The starting design is a nanobody (VHH) that sits against the strands and adjoining loops of its target, a transposase IS204/IS1001/IS1096/IS1165 zinc-finger domain-containing protein from Cyanobacteriota, possibly represented here by a single domain.

Target: MQPLLTKLLNLPGVEVEDYYDLGDQLILDVEAQTDRATCPRCHQDSHHVHQNHPYLVRDLSISDRTVLLRVNRRQFKCLTFGKPFSEPLNFVGKRRKHTDRFCKAMVQQLIHSDAHNVAMNNGLTDEEVASIVKYIAKKT

Starting binder: QVQLVESGGGLVQPRGSLRLSCAASGFTSDNALMSWYRQAPGKEREMVSTIFSGGDYENYSDSVKGRFTISRDNAKNTVYLHMNSLKPEDTAVYYCNAFEKKNTPWGQGTQVTVSS

Structure prediction before any mutation:
Amino acid sequence: MQPLLTKLLNLPGVEVEDYYDLGDQLILDVEAQTDRATCPRCHQDSHHVHQNHPYLVRDLSISDRTVLLRVNRRQFKCLTFGKPFSEPLNFVGKRRKHTDRFCKAMVQQLIHSDAHNVAMNNGLTDEEVASIVKYIAKKT
Amino acid sequence: QVQLVESGGGLVQPRGSLRLSCAASGFTSDNALMSWYRQAPGKEREMVSTIFSGGDYENYSDSVKGRFTISRDNAKNTVYLHMNSLKPEDTAVYYCNAFEKKNTPWGQGTQVTVSS
């Protein structure tokens, strides 16, 4: 566990377990701090972790270094219906490749620029920027 | 226990090509970060390229961008480094490593020598 990196990351409800320094990129292993998740079907808490499937999510850069989170999104088993469900995360949307705060930062850059410039400056495709805009518009 | 065996090194002319292989055994492949590093005599080991087997992520050091390509064959538990446009500066022992756990041991490496 990395308590200083957890504070520096400043993602609520998340702990940094480990890190990997790849030079211009930094990968942080993160987990949610809770031991349970609420089933969206029966609305009861479960402590029964079914499985994990980590994936990479891009977050805001730190000192010009690209930050990627290796997210260990847990699946819990619903104790009422027996079906698995994924824990909700408050910092990244379902199946999104960028944290919500990264997406909001891209939208903020569009106030004074265009989508192609935002894509170029952030190592994104034009399609990724368009997807981010659509996603943030739905959240508001 | 994860074991990594590097192979495919050799002597090559400048602007030539080589493909390095990193065969892993005892390894579960779904969520690993696999990296190639290199170490020239008298220099520190440096990252060359990294791939994430669980998704779309590849990274390259600036010195090799556009010339090297990393890839993975999940069925064979093997990571490749395809090296093109080789330069004498690429001469080094190349190592692979797996970040399944923090303390994955280094392999023995494979020598790449680019003649002047």

All structures are computed, and each effect reflects a predicted interface rather than a measurement. Numbering is sequential along each chain, not by an antibody scheme.

In CDR1, binder Asn31 rests on target Pro54, and Leu33 on target Ile27 and Arg70. In CDR2, Phe52 and Tyr57 cover a largely hydrophobic patch around target Leu56. In CDR3, Phe99 meets target Tyr20, and Lys102 meets target Asp18. Each candidate is built from and compared with the best design so far, called the template.

The model suggests that swapping Thr50 to Met in CDR2 leaves affinity lower than before. Threonine lies against target Leu22, whereas the methionine candidate cannot be placed reliably. A longer hydrophobic side chain might seem suited to a leucine neighbour, but there may be too little room for it. The template keeps Thr50.

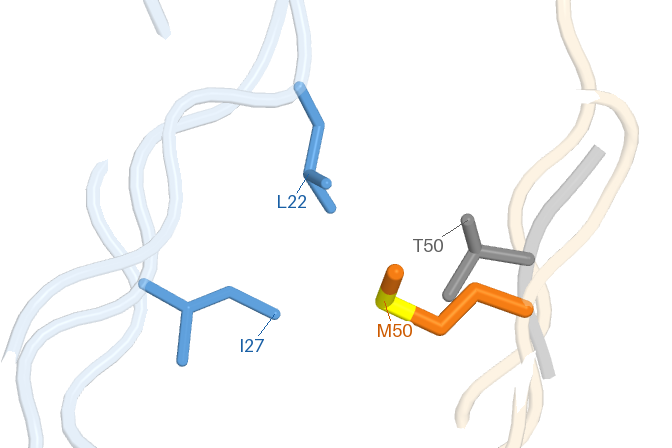
Thr50 to Met beside target Leu22 and Ile27, with the old side chain in gray, the new one in orange and target residues in blue. These views use one predicted model apiece and draw its polar contacts as dashes; a bond that most other predictions lack is treated as absent in the text.

For Tyr57 to Ser, also in CDR2, the predicted consequence is much weaker binding. Tyrosine hydrogen-bonds to target Gln25 and spreads its ring over target Ile27, Leu56 and Leu68. Serine retains a hydroxyl but probably lacks the reach and surface for either role, and no dependable binding position emerges. Tyr57 stays.

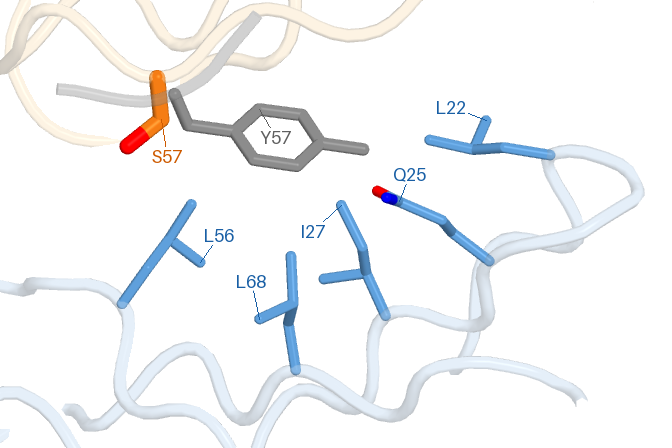
Tyr57 to Ser, laid onto the template's pose, with target Gln25, Ile27, Leu56 and Leu68.

Checking Phe52 to Trp in CDR2 returns a rise in predicted affinity. Phenylalanine touches target Tyr55, Leu56 and Arg70. Tryptophan keeps these and extends to target Pro54, which binder Asn31 relinquishes. The larger ring plausibly covers this flat, mostly nonpolar surface more fully. This candidate becomes the template.

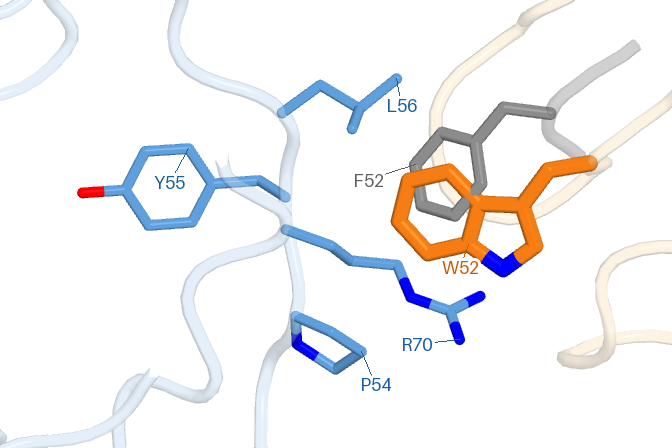
Phe52 to Trp with target Pro54, Tyr55, Leu56 and Arg70.

Assuming the binder acquires Glu100 to Trp in CDR3, the complex is expected to be far less stable. Glutamate forms a salt bridge with target Arg70, although it also lies near the like charge of target Asp29. Tryptophan removes both attraction and repulsion, and the model finds no convincing arrangement. The lost charge pair, the added bulk or both may be responsible. Glu100 is retained.

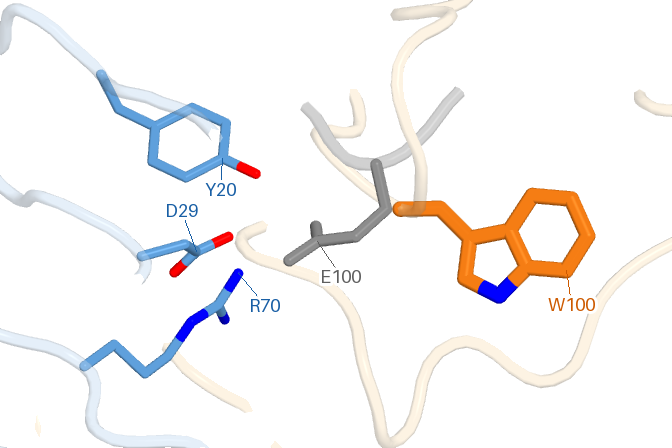
Glu100 to Trp, laid onto the template's pose, with target Tyr20, Asp29 and Arg70.

The model suggests that Ala32 to Ser in CDR1, together with Phe99 to Val in CDR3, leaves affinity higher than before. Position 32 only grazes target Arg70 with either side chain. Phe99 contacts target Tyr20 and Leu22; valine keeps these, adds target Ile27 and hydrogen-bonds through its backbone to Arg70. The binder repositions, with Leu33 moving from target Tyr20 and Arg70 to Leu56 and Leu68, Asn31 regaining target Pro54, and Thr50 leaving target Leu22. The smaller valine may allow closer seating, but neither swap can be credited alone. Both enter the template.

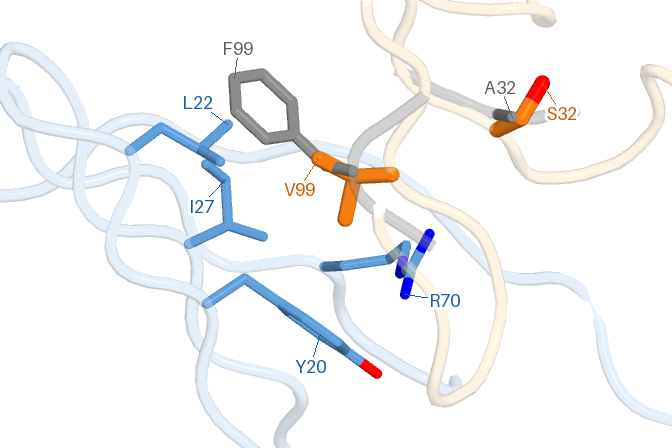
Phe99 to Val and Ala32 to Ser, with the old binder laid onto the new pose, beside target Tyr20, Leu22, Ile27 and Arg70.

With Lys102 to Glu in CDR3, binding is predicted to worsen greatly. Lysine forms a salt bridge with target Asp18 and a backbone hydrogen bond to target Tyr20. Glutamate ends up against target Pro54 in an altered pose, where binder Asn31 loses its hold on target Pro54 and Arg70 and Leu33 leaves target Ile27. Turning attraction to Asp18 into repulsion is the likely cause. Lys102 stays.

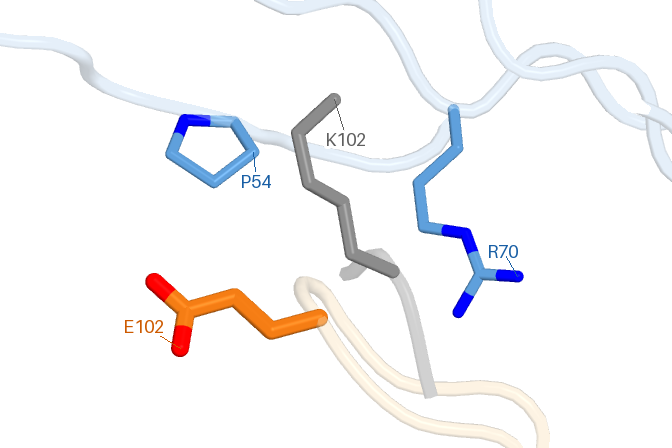
Lys102 to Glu, with the old binder laid onto the new pose, beside target Pro54 and Arg70.

The check on Asn31 to Ile in CDR1 shows a steep fall in computed affinity. Asparagine rests on target Pro54, and its backbone hydrogen-bonds to target Arg70; isoleucine makes no persistent contact. Binder Ser32 gains a hydrogen bond to Arg70, but Glu100 loses its backbone bond there, and the salt bridge from Lys102 to target Asp18 disappears. A branched, nonpolar residue may suit this loop poorly. The swap is dropped.

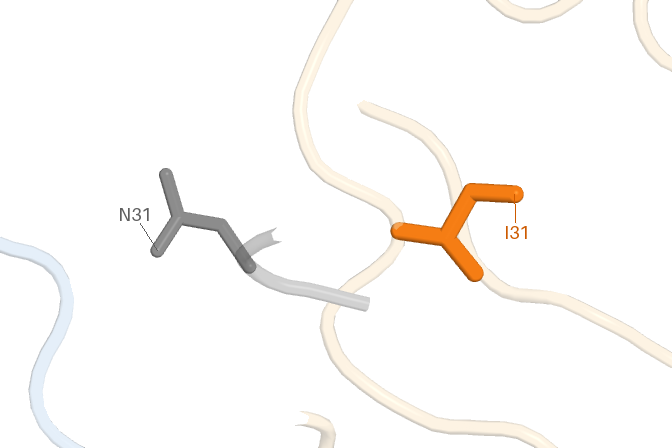
Asn31 to Ile, with the old binder laid onto the new pose and no target residue near enough to draw.

If the binder takes on Asn59 to Gly in CDR2, the modelled complex is less stable. Asparagine has no lasting target contact in this template, and glycine merely brushes target Gln25, while binder Val99 loses target Ile27. Glycine's flexibility might loosen the segment carrying Tyr57, though the contacts offer little explanation. Asn59 remains.

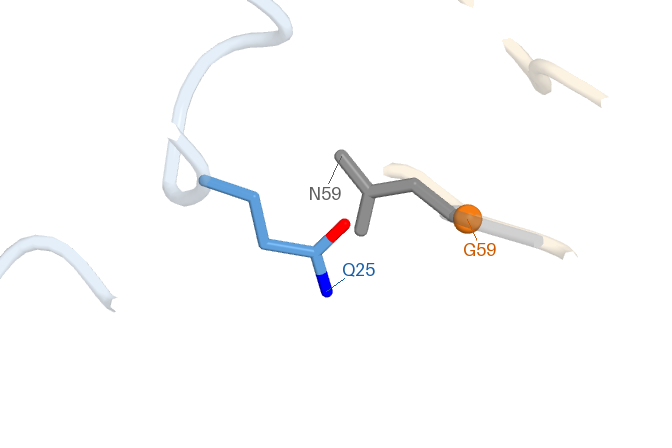
Asn59 to Gly, with the old binder laid onto the new pose, near target Gln25.

According to the model, Leu33 to Glu in CDR1 leaves affinity far lower than before. Leucine nestles among target Ile27, Leu56 and Leu68, whereas the glutamate candidate has no trustworthy placement. Burying a carboxylate among aliphatic side chains would cost it its hydration without supplying a partner, a probable reason for the loss. Leu33 is kept.

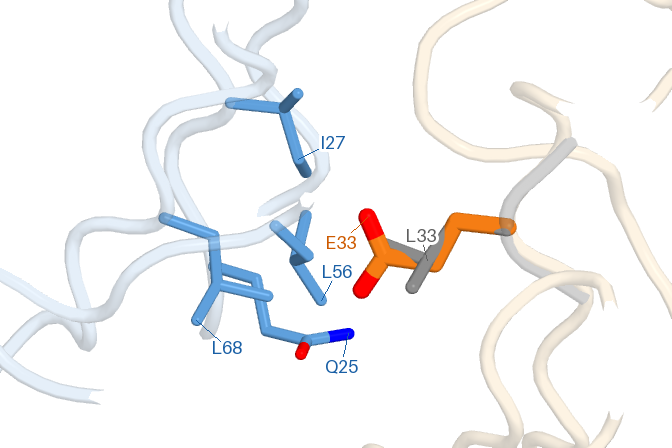
Leu33 to Glu, laid onto the template's pose, with target Gln25, Ile27, Leu56 and Leu68.

For Val99 to Arg in CDR3, predicted binding holds about level. Arginine keeps valine's contact with target Tyr20 but gives up target Leu22, Ile27 and the backbone bond to Arg70, hydrogen-bonding instead to the backbone of target Asp21. The pose adjusts, with binder Leu33 returning to target Tyr20 and Arg70 at the expense of Leu56 and Leu68. Gains and losses appear to cancel, and the template keeps Val99.

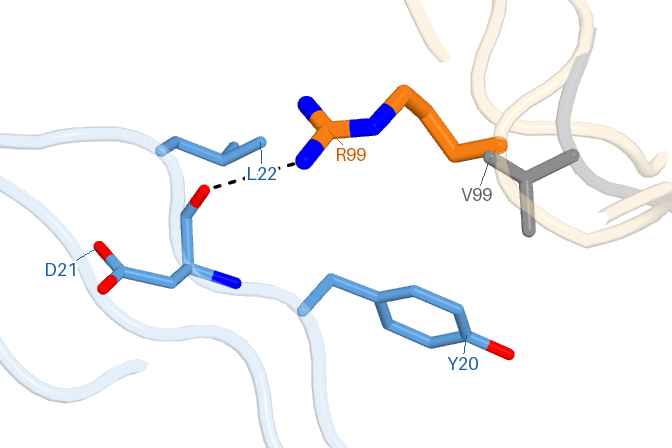
Val99 to Arg, with the old binder laid onto the new pose, beside target Tyr20, Asp21 and Leu22.

Checking Thr28 to Ile in CDR1 returns a large rise in predicted affinity. Neither residue makes sustained contact with the target. Elsewhere, binder Leu33 gains target Arg70 and framework Met47 gains target Gln25, while Trp52 loses Arg70 and Val99 loses target Ile27. These exchanges do not account for so large an effect, which may arise indirectly through the shape of CDR1. Ile28 joins the template.

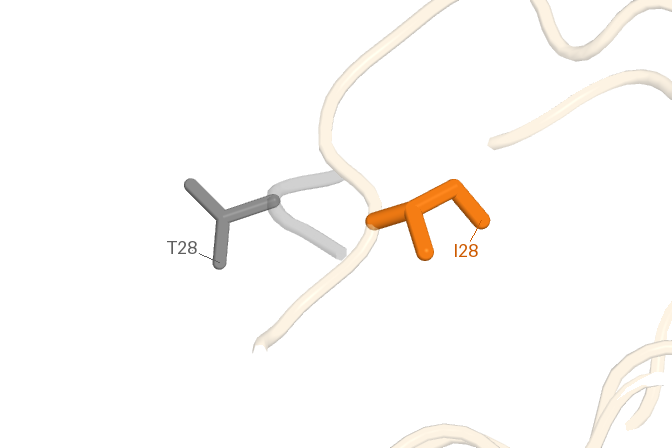
Thr28 to Ile, with no target residue near enough to draw.

Assuming this updated template acquires Asn31 to Ile, the complex is expected to be much less stable. This time isoleucine preserves both the contact with target Pro54 and the backbone bond to target Arg70. Binder Leu33 loses target Leu68 and Arg70, although Trp52, Asn97 and Val99 gain contacts. Leu33 parts from Leu68 in both Ile31 candidates, hinting at a disturbance of the loop rather than a simple loss at position 31. Asn31 stays.

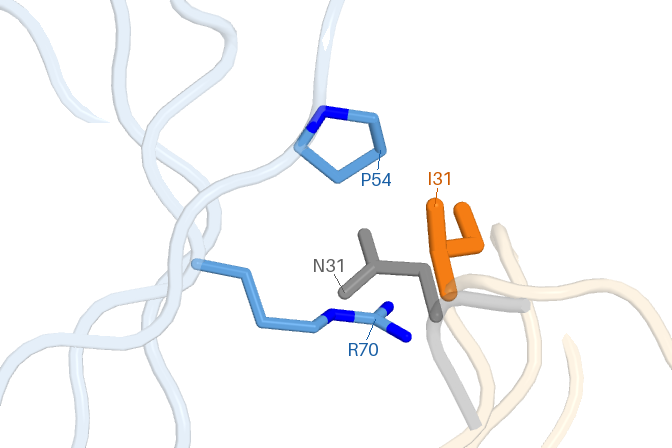
Asn31 to Ile with target Pro54 and Arg70.

The model suggests that Asn97 to Asp in CDR3 leaves affinity lower than before. Asparagine only skims target Leu22, and aspartate holds no regular contact. The binder moves, Leu33 leaves target Leu56 and Leu68, and framework Tyr37 loses its hydrogen bond to the backbone of Leu22. New contacts, including binder Asn31 with target Arg70, apparently do not compensate. A charge may be unwelcome near this hydrophobic loop residue, and Asn97 is retained.

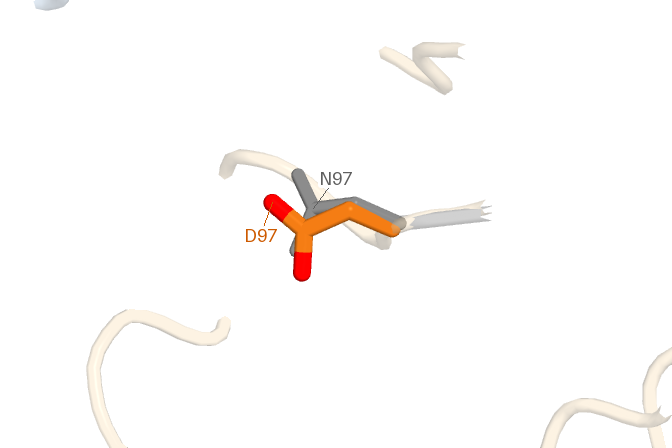
Asn97 to Asp, with the old binder laid onto the new pose and no target residue near enough to draw.

With Leu33 to Tyr in CDR1, the predicted consequence is far weaker binding. Leucine now fits among target Ile27, Leu56, Leu68 and Arg70, while the tyrosine candidate settles into no reliable position. Taken with the glutamate result, this suggests that the site needs a side chain that is both nonpolar and moderate in size. Leu33 stays.

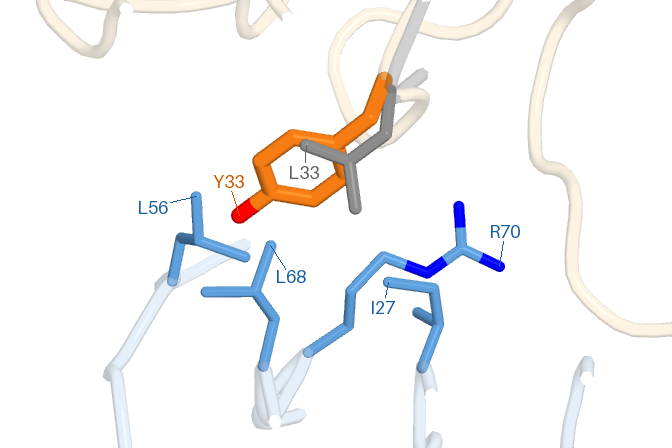
Leu33 to Tyr, laid onto the template's pose, with target Ile27, Leu56, Leu68 and Arg70.

The check on Val99 to Ile in CDR3 shows a fall in computed affinity. Both residues touch target Tyr20 and Leu22 and bond through the backbone to target Arg70, so the contacts do not explain the difference. Size alone is also insufficient, since the longer arginine is tolerated in an earlier template with a shifted pose. Val99 remains.

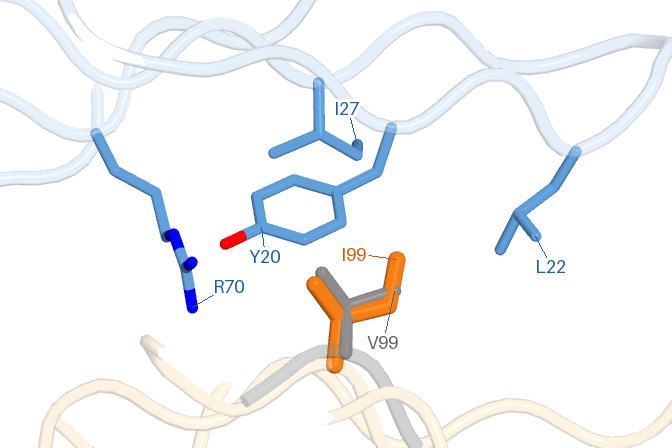
Val99 to Ile with target Tyr20, Leu22, Ile27 and Arg70.

The best design overall carries Thr28 to Ile, Ala32 to Ser, Phe52 to Trp and Phe99 to Val. It is predicted to bind far better than the starting design, with a confidently modelled interface.

Final binder: QVQLVESGGGLVQPRGSLRLSCAASGFISDNSLMSWYRQAPGKEREMVSTIWSGGDYENYSDSVKGRFTISRDNAKNTVYLHMNSLKPEDTAVYYCNAVEKKNTPWGQGTQVTVSS

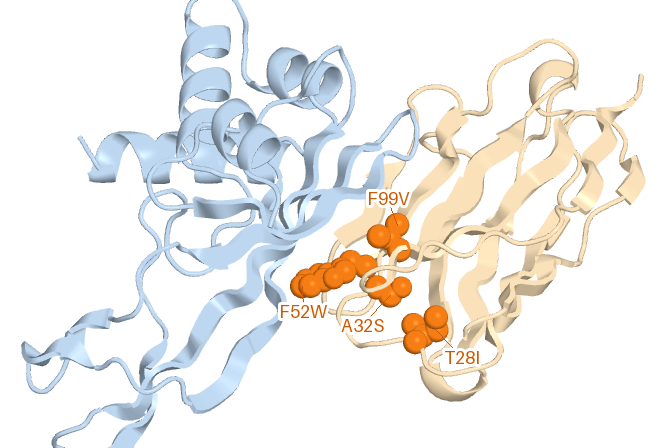
The whole final complex, with the target in pale blue, the binder in pale orange and side chains that differ from the start as orange spheres.

For this target, the predictions favor close hydrophobic coverage of the strands. Binder position 33 suits leucine against target Ile27, Leu56 and Leu68. Position 52 suits a large aromatic over target Pro54, Tyr55 and Leu56, and position 57 a tyrosine over Leu56 and Leu68. Valine at 99, introduced together with Ser32, meets target Tyr20 and Leu22, with arginine a comparable alternative in the template tested.

Polar contacts surround this core. The predictions favor a positive charge at binder 102, facing target Asp18, and retaining Asn31 and Glu100, whose backbones join that of Val99 in bonding to target Arg70. Binder Ser35, Tyr37 and Thr50 hydrogen-bond to target Gln25. Away from direct contact, isoleucine is favored at 28, for reasons that remain unclear.

The predictions disfavor acidic residues at binder positions 33, 97 and 102, added bulk at 33, 50 and 100, truncation at 57, glycine at 59, and isoleucine at 31 or 99.